# Substitutions in an antibody Fv against a polymer-forming cytoskeletal protein

The target was a polymer-forming cytoskeletal protein: MNTIIINGQRFNTSGNNISVTNNQVIVDGKVVQGNLSGIVEVKFEGDLASLKCNGSATVNGNVFGSVNAGGSVDCGDVGKNIDAGGSVTCGFVGGNIDAGGSVRYKK

The starting Fv, with heavy (HC) and light (LC) chains each numbered sequentially: VH: EVTLKESGPALVKPTQTLTLTCTFSGFSVSDVGSVVGWIRQPPGKALEWLANIDWKDDKHYNPSLKNRLTISKDTSKNQVVLTMTNMDPVDTATYYCARLGKGNRKVWGQGTMVTVSS VL: DIQMTQSPSSLSASVGDRVTITCLASEDINNVLAWYQQKPGKAPKLLIYAASNLASGVPSRFSGSGSGTDYTLTISSLQPEDFATYYCQQSLEAHKTFGGGTKVEIK

Computed backbone of the complex, before any changes:
Amino acid sequence: MNTIIINGQRFNTSGNNISVTNNQVIVDGKVVQGNLSGIVEVKFEGDLASLKCNGSATVNGNVFGSVNAGGSVDCGDVGKNIDAGGSVTCGFVGGNIDAGGSVRYKK
Amino acid sequence: EVTLKESGPALVKPTQTLTLTCTFSGFSVSDVGSVVGWIRQPPGKALEWLANIDWKDDKHYNPSLKNRLTISKDTSKNQVVLTMTNMDPVDTATYYCARLGKGNRKVWGQGTMVTVSS
Amino acid sequence: DIQMTQSPSSLSASVGDRVTITCLASEDINNVLAWYQQKPGKAPKLLIYAASNLASGVPSRFSGSGSGTDYTLTISSLQPEDFATYYCQQSLEAHKTFGGGTKVEIK
């Protein structure tokens, strides 16, 4: 069980594929929070397979796949790509980084 | 459609302070992931980045010009403002504002020519 | 500071030619690189982002490649509208830097 924080509210989940689309937070293909409005920020404690959201994302752990965020990204190592509207702070990146702001990563 | 338009004086005397305003439509400076910057290009020369500001009000400046530059935003007017102190003839350039977001969100204004002379 | 060395500074080519422009970064920029096209009196227009991704509305004759420190823009069959100056830009660090530009002229 890992902690996911959605716009400041805490939840527990055993999933590790996070997608935020159209008022819903989806974890491993299952809706875990609906009826959200506006921009959704995600904070996660632990390792993820992937993360997609329209706001900023913070992961206290690694992402083995890709991260796609509307805002900024702060995480550990990323196995594939990072795509962020704002700045990126992370560890090692296996793929490409596309950011609107600055990038700080571990070589 | 996203557009950006630079406005300010076409002529500035040496030592004066330049103030440039970027007004944009099609997005808000407060939208998550918005990054707006300023770039200049002296006649016949390469592009030089000056500064940027994001939706969280985080600011970055070209280190060689940091003491002369200030960037700010006005969310109510959907504008970004650049101030550059102690202008010199070598600062004569076309000044562009640009949206620097991810992917296809990278869009430039048409630029405004600023001449610095007595 | 990350310095971008772009070559050649100018070239002459005929319609239909294959054109290759290179950028060398002073350190690894992990594909955080864009290519811009600029025609006289106009603002730069985005061609390629994240080193290899074609921007919307850009003809498929444009392509980007490279990794690490070495990056390449290729025009597979030069068209009359492609005579312009081309710039690479790294945005890995907060201090964004551009290459010196490559002017592509009609032969």

All structures and binding effects here, however plausible, were computed rather than measured.

Step 1. As long as HC S34V/LC V32I was included, the binder was predicted to outbind the starting design, and this variant became the template. The start had no reliable placement on the target, but now LC Ile32, in CDR-L1, packed against target Ile97 and Val103. HC Val34, in CDR-H1, made no lasting contact. Isoleucine's extra carbon plausibly suited that hydrophobic patch, although either substitution could have contributed.

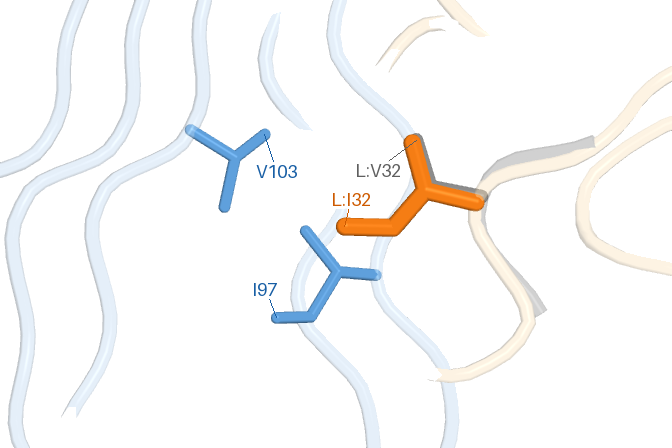
LC V32I beside target Ile97 and Val103, with the old side chain gray, the new one orange and target residues blue. In every panel, a dashed line is a polar contact in that particular model; some don't hold up in repeat predictions, and the text doesn't count them.

Step 2. Carrying HC G33H/LC I32M, the Fv was modelled as a far weaker binder than the template. HC Gly33, in CDR-H1, had brushed target Gly70, Gly71, Gly85 and Gly86, while LC Ile32 had rested on target Ile97 and Val103. The variant could not be placed reliably. Histidine may have crowded the glycine surface, or flexible methionine may have fitted less snugly than branched isoleucine.

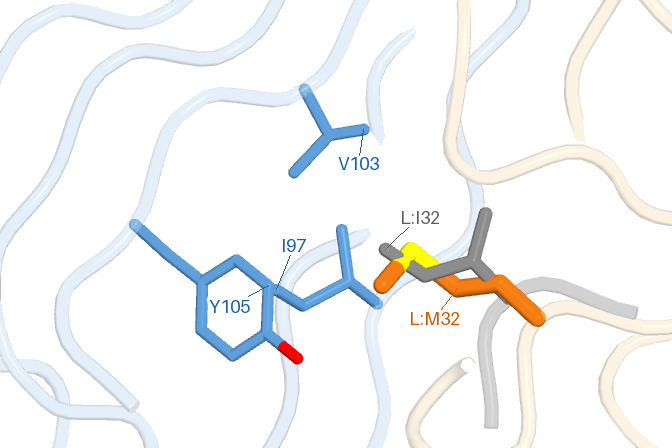
LC I32M with target Ile97, Val103 and Tyr105.

Step 3. Given HC W55R/G101D, the binder was expected to bind far worse. HC Trp55, in CDR-H2, had lain against target Gly71 and Gly86, and HC Gly101, in CDR-H3, had grazed target Gly85 and Gly100. No convincing complex emerged. Glycines leave backbone exposed, which probably suited a flat ring better than either new charge.

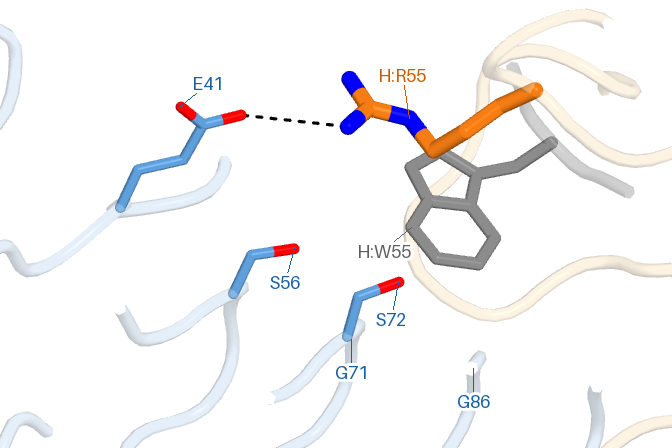
HC W55R with target Glu41, Ser56, Gly71, Ser72 and Gly86.

Step 4. Predicted binding with HC V35G/LC N30Y worsened sharply. HC Val35, in CDR-H1, had covered target Gly100, and LC Asn30, in CDR-L1, had leaned on target Tyr105. The variant's position was uncertain, perhaps because removing valine left a gap or because tyrosine needed too much room.

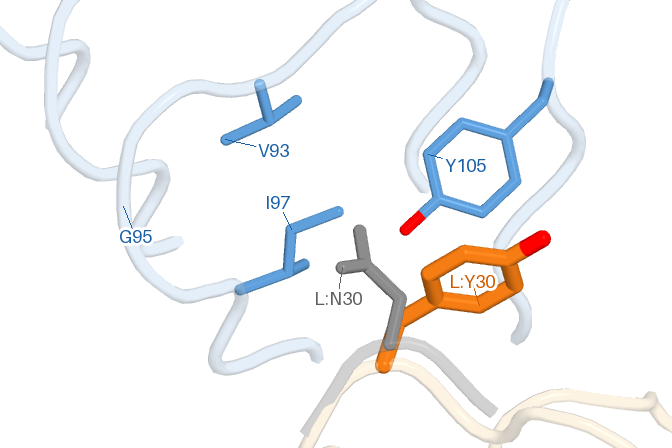
LC N30Y with target Val93, Gly95, Ile97 and Tyr105.

Step 5. HC V32G, when placed in the template, shifted computed binding very unfavorably. This CDR-H1 valine had nestled against target Ile39 and Gly55, and without it the Fv found no dependable orientation. The substitution came alone, so the valine evidently mattered, probably by supplying nonpolar contact or restraining its loop.

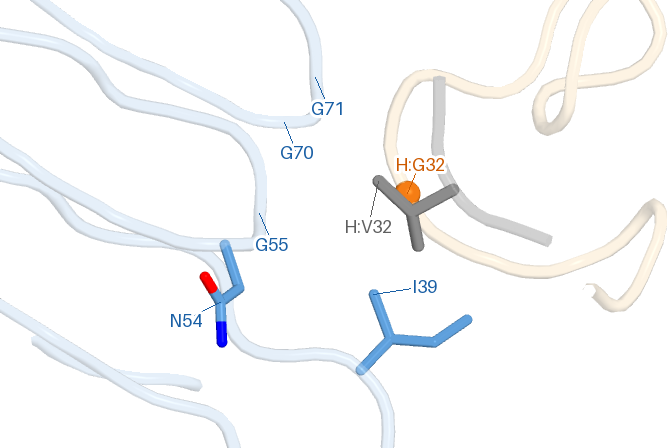
HC V32G with target Ile39, Asn54, Gly55, Gly70 and Gly71.

Step 6. The HC G33L/LC N31Y variant was predicted to be much less able to bind. HC Gly33 had skimmed the target's glycine surface, and LC Asn31, in CDR-L1, had only just reached target Asn96. With both enlarged, no clear binding mode remained. Light contact did not necessarily mean there was space to fill.

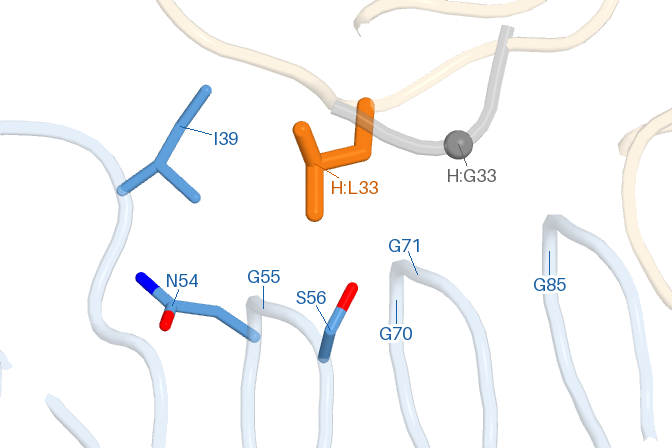
HC G33L with target residues including Gly55, Gly70, Gly71 and Gly85.

Step 7. With HC W55Y/K106R included, the binder was expected to underperform the template. HC Trp55 had covered target Gly71 and Gly86, while HC Lys106, in CDR-H3, had formed a salt bridge with target Asp98. The substitutions preserved aromatic character and positive charge, yet the complex became uncertain, suggesting that shape mattered at one or both sites.

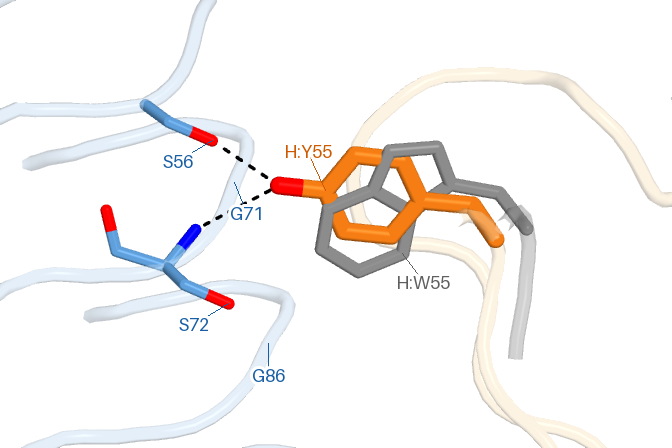
HC W55Y with target Ser56, Gly71, Ser72 and Gly86.

Step 8. Carrying HC W55Y/LC L92Y, the Fv was a far weaker predicted binder than the template. LC Leu92, in CDR-L3, had packed against target Val103 and Tyr105 and hydrogen-bonded to Val103, backbone to backbone. The variant had no trustworthy placement. A rigid ring might have disturbed that close pairing, though the smaller aromatic at HC 55 was also suspect.

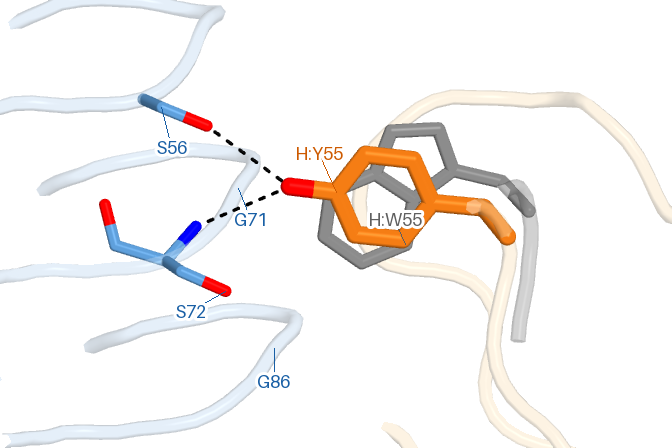
HC W55Y near target Ser56, Gly71, Ser72 and Gly86.

Step 9. Given LC Y49R, the binder was predicted to bind about as before, and the template was kept. This framework position traded tyrosine's packing against target Asp98 for a salt bridge with it. The new attraction may merely have offset the lost packing and the cost of drawing charges out of water.

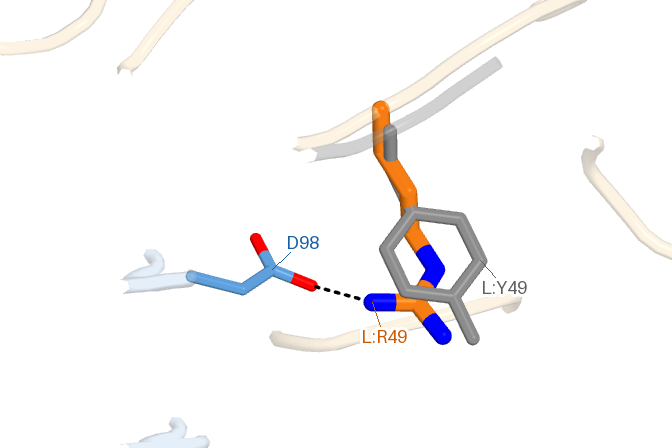
LC Y49R with target Asp98.

Step 10. Computed binding with LC N30L worsened. The asparagine had sat against target Tyr105, whereas the leucine variant lacked a reliable orientation. Since the two side chains are similar in shape, this position may have preferred a polar amide to added hydrophobicity.

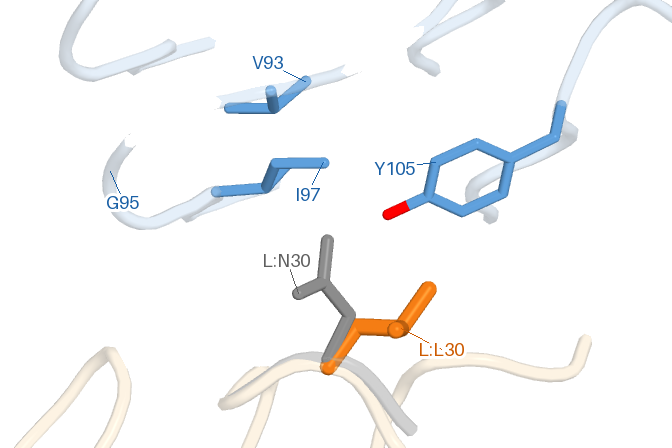
LC N30L with target Val93, Gly95, Ile97 and Tyr105.

Step 11. Placing HC G33N/L100M in the template shifted modelled binding strongly for the worse. HC Gly33 had lightly met the target's glycine surface, and HC Leu100, in CDR-H3, had grazed target Gly100. No credible complex remained. Histidine, leucine and asparagine at HC 33 had all accompanied large losses, suggesting a lack of room, though none was tested alone.

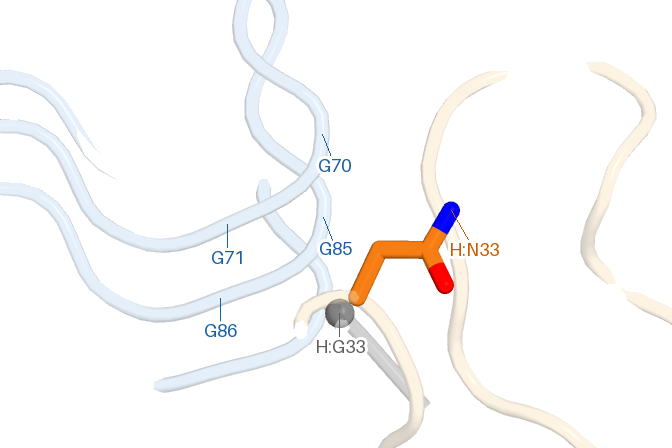
HC G33N with target Gly70, Gly71, Gly85 and Gly86.

Step 12. HC G101L/LC K96Q was predicted to leave the binder far less able to bind. HC Gly101 had brushed target Gly85 and Gly100, and LC Lys96, in CDR-L3, had hydrogen-bonded to the backbone of target Gly101. The variant's contacts could not be established. Leucine may have been too bulky, or glutamine too short to keep the bond.

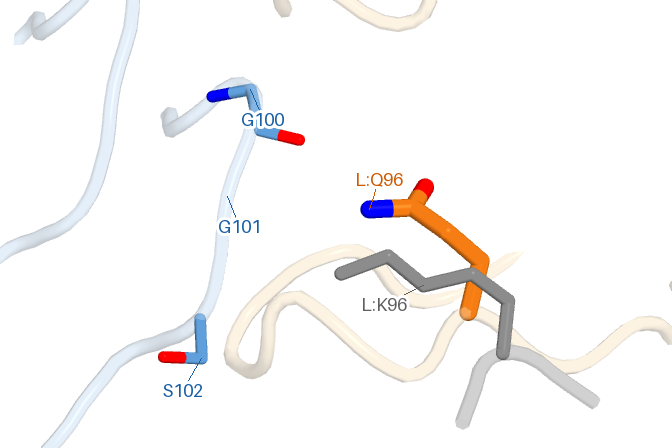
LC K96Q, overlaid on the template's pose, with target Gly100, Gly101 and Ser102.

Step 13. With HC K102R/LC S91G included, the binder was expected to track the template closely, and the pair was not kept. In CDR-H3, HC Arg102 preserved lysine's hydrogen bonds to target Asn68 and the Ala69 backbone, and its packing along Asp83, Ala84 and Gly85. It added a salt bridge to target Asp83 and a hydrogen bond to that residue's backbone. In CDR-L3, LC Gly91 retained serine's faint contact with target Gly101 but not Val103. LC Glu27 also gained a salt bridge to target Lys107. These contacts did not explain the unchanged outcome.

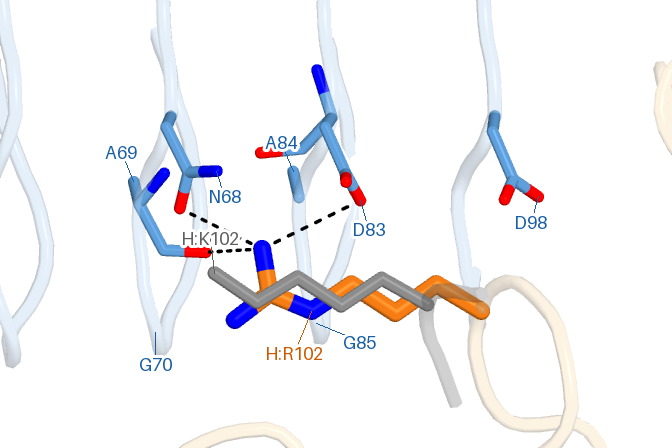
HC K102R with target residues including Asn68, Ala69, Asp83, Ala84 and Gly85.

Step 14. Predicted binding with LC S91R improved, and this variant became the template. Serine had only grazed target Gly101 and Val103, whereas arginine hydrogen-bonded to the backbone of target Ala99. The gain belonged to this substitution alone, probably because the longer side chain reached a partner that serine could not.

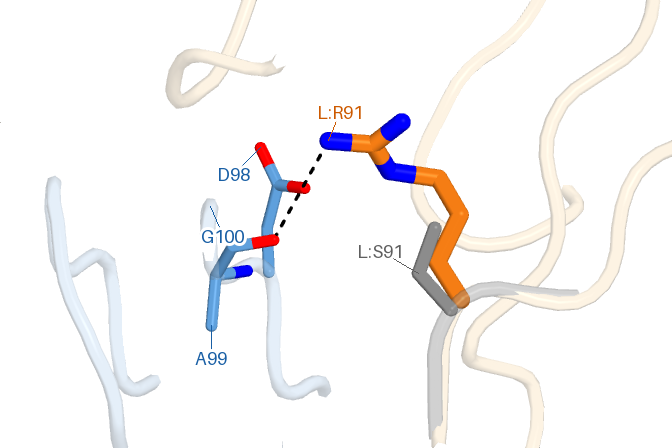
LC S91R with target Asp98, Ala99 and Gly100.

Step 15. Given HC W55T/K102Y, the binder was expected to bind worse. HC Thr55 lost tryptophan's hold on target Gly71 and Gly86, and HC Tyr102 replaced lysine's hydrogen bonds and packing with a glancing contact at target Asp83. The Fv shifted, breaking the bonds from HC Gly103 to target Asp98 and from LC Arg91 to target Ala99. LC Arg91 instead formed a salt bridge with target Asp98, LC Ala94 met target Gly101, and LC Lys96 bonded to the backbone of target Ala99, apparently without making up the loss.

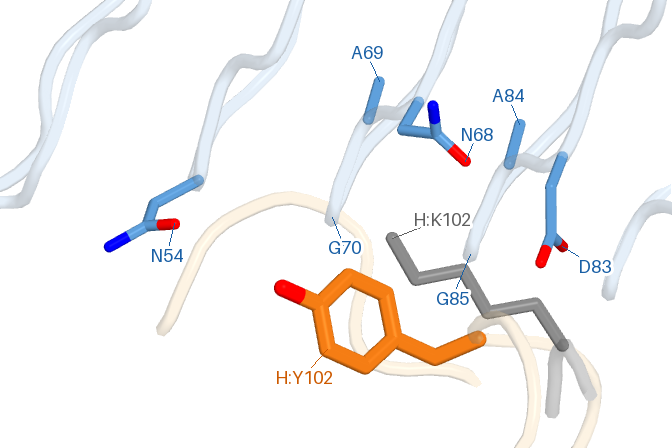
HC K102Y with target residues including Asn68, Ala69, Asp83, Ala84 and Gly85.

Step 16. Carrying HC L100Q/R105D, the Fv was modelled as a stronger binder than the template, and replaced it. Both positions lay in CDR-H3. HC Leu100 had brushed target Ala99 and Gly100, and glutamine brushed only Gly100. Neither residue at HC 105 made steady contact. The contacts left the gain unexplained, though loop shape or overall charge may have contributed.

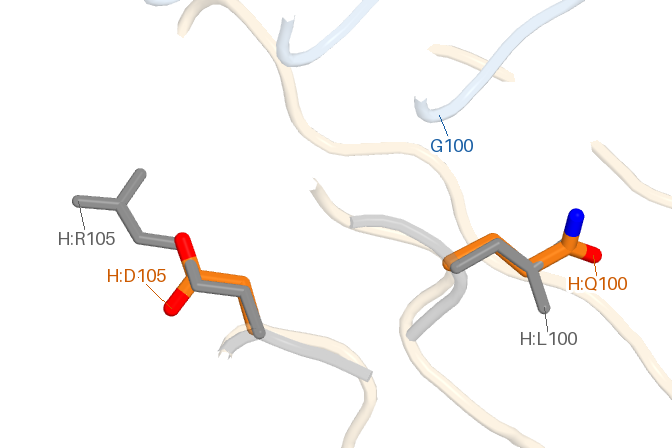
HC L100Q/R105D with target Gly100.

Step 17. LC N30Y/I32R, when placed in the template, shifted predicted binding very unfavorably. LC Asn30 had rested on target Tyr105, and LC Ile32 on target Ile97 and Val103, but the variant could not be positioned with confidence. Burying arginine against hydrocarbon would probably be costly, and tyrosine at LC 30 had already accompanied a large loss in step 4.

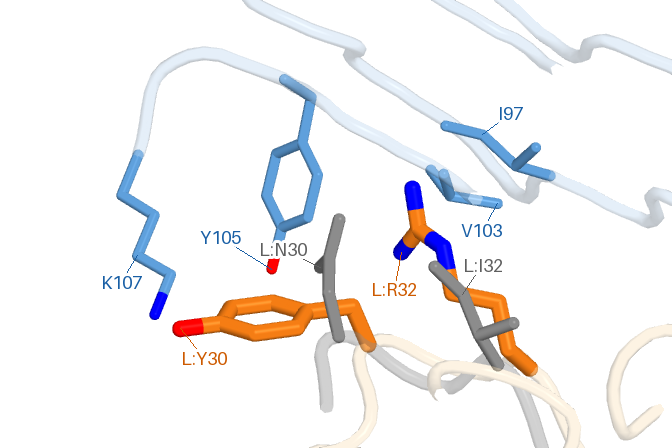
LC N30Y/I32R with target Ile97, Val103, Tyr105 and Lys107.

Step 18. The LC L92S variant was computed to be less able to bind. Serine made only faint contact with target Val103 and Tyr105, where leucine had packed, and the backbone hydrogen bond to Val103 disappeared. LC Tyr49 also lost its packing against target Asp98. Leucine's nonpolar bulk probably helped hold the backbones together.

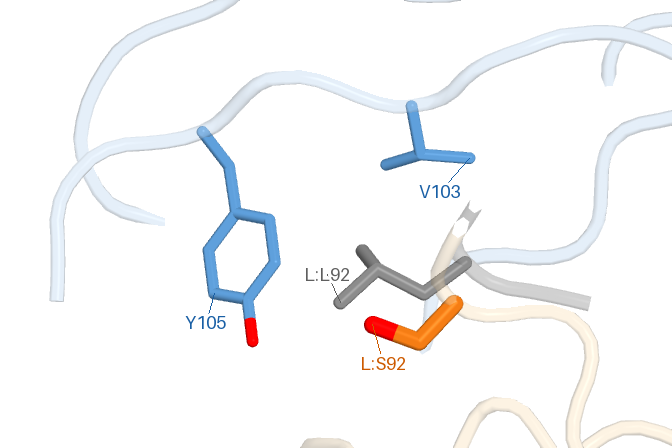
LC L92S with target Val103 and Tyr105.

The best design came from step 16 and carried HC S34V/L100Q/R105D and LC V32I/S91R. It was predicted to bind far better than the start, with moderate confidence in its modelled interface.

Its sequence: VH: EVTLKESGPALVKPTQTLTLTCTFSGFSVSDVGVVVGWIRQPPGKALEWLANIDWKDDKHYNPSLKNRLTISKDTSKNQVVLTMTNMDPVDTATYYCARQGKGNDKVWGQGTMVTVSS VL: DIQMTQSPSSLSASVGDRVTITCLASEDINNILAWYQQKPGKAPKLLIYAASNLASGVPSRFSGSGSGTDYTLTISSLQPEDFATYYCQQRLEAHKTFGGGTKVEIK

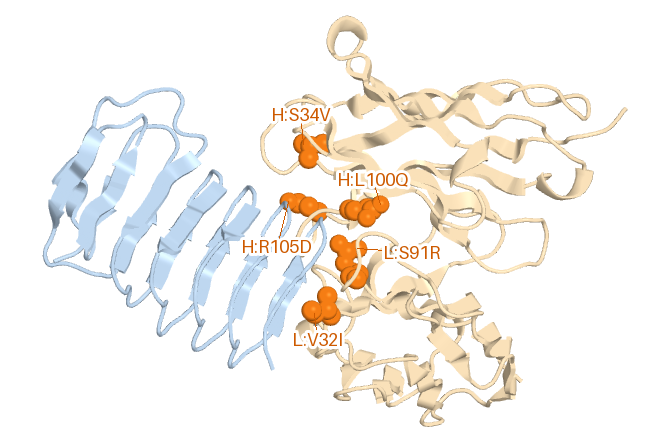
The whole final complex, with the target pale blue, the binder pale orange and side chains that differ from the start as orange spheres.

Against this target, the predictions favored branched nonpolar side chains on the patch formed by target Ile97, Val103 and Tyr105: isoleucine at LC 32 and leucine at LC 92, with a compact, polar asparagine alongside at LC 30. On the glycine-rich loops, they favored valines at HC 32 and 35 and a broad tryptophan ring at HC 55.

They also favored long, positively charged donors: LC Arg91 and Lys96 for the backbone of target Ala99 and Gly101, HC Lys102 for target Asn68 and Ala69, and HC Lys106 for target Asp98. That aspartate also met the HC Gly103 backbone and accepted either tyrosine or arginine at LC 49.

The predictions disfavored trimming HC Val32 or LC Leu92, and putting leucine at LC 30. On the weaker evidence of paired substitutions, they also argued against enlarging HC Gly33 or Gly101 and replacing HC Trp55 or LC Ile32. Extra salt bridges did not guarantee better predicted binding.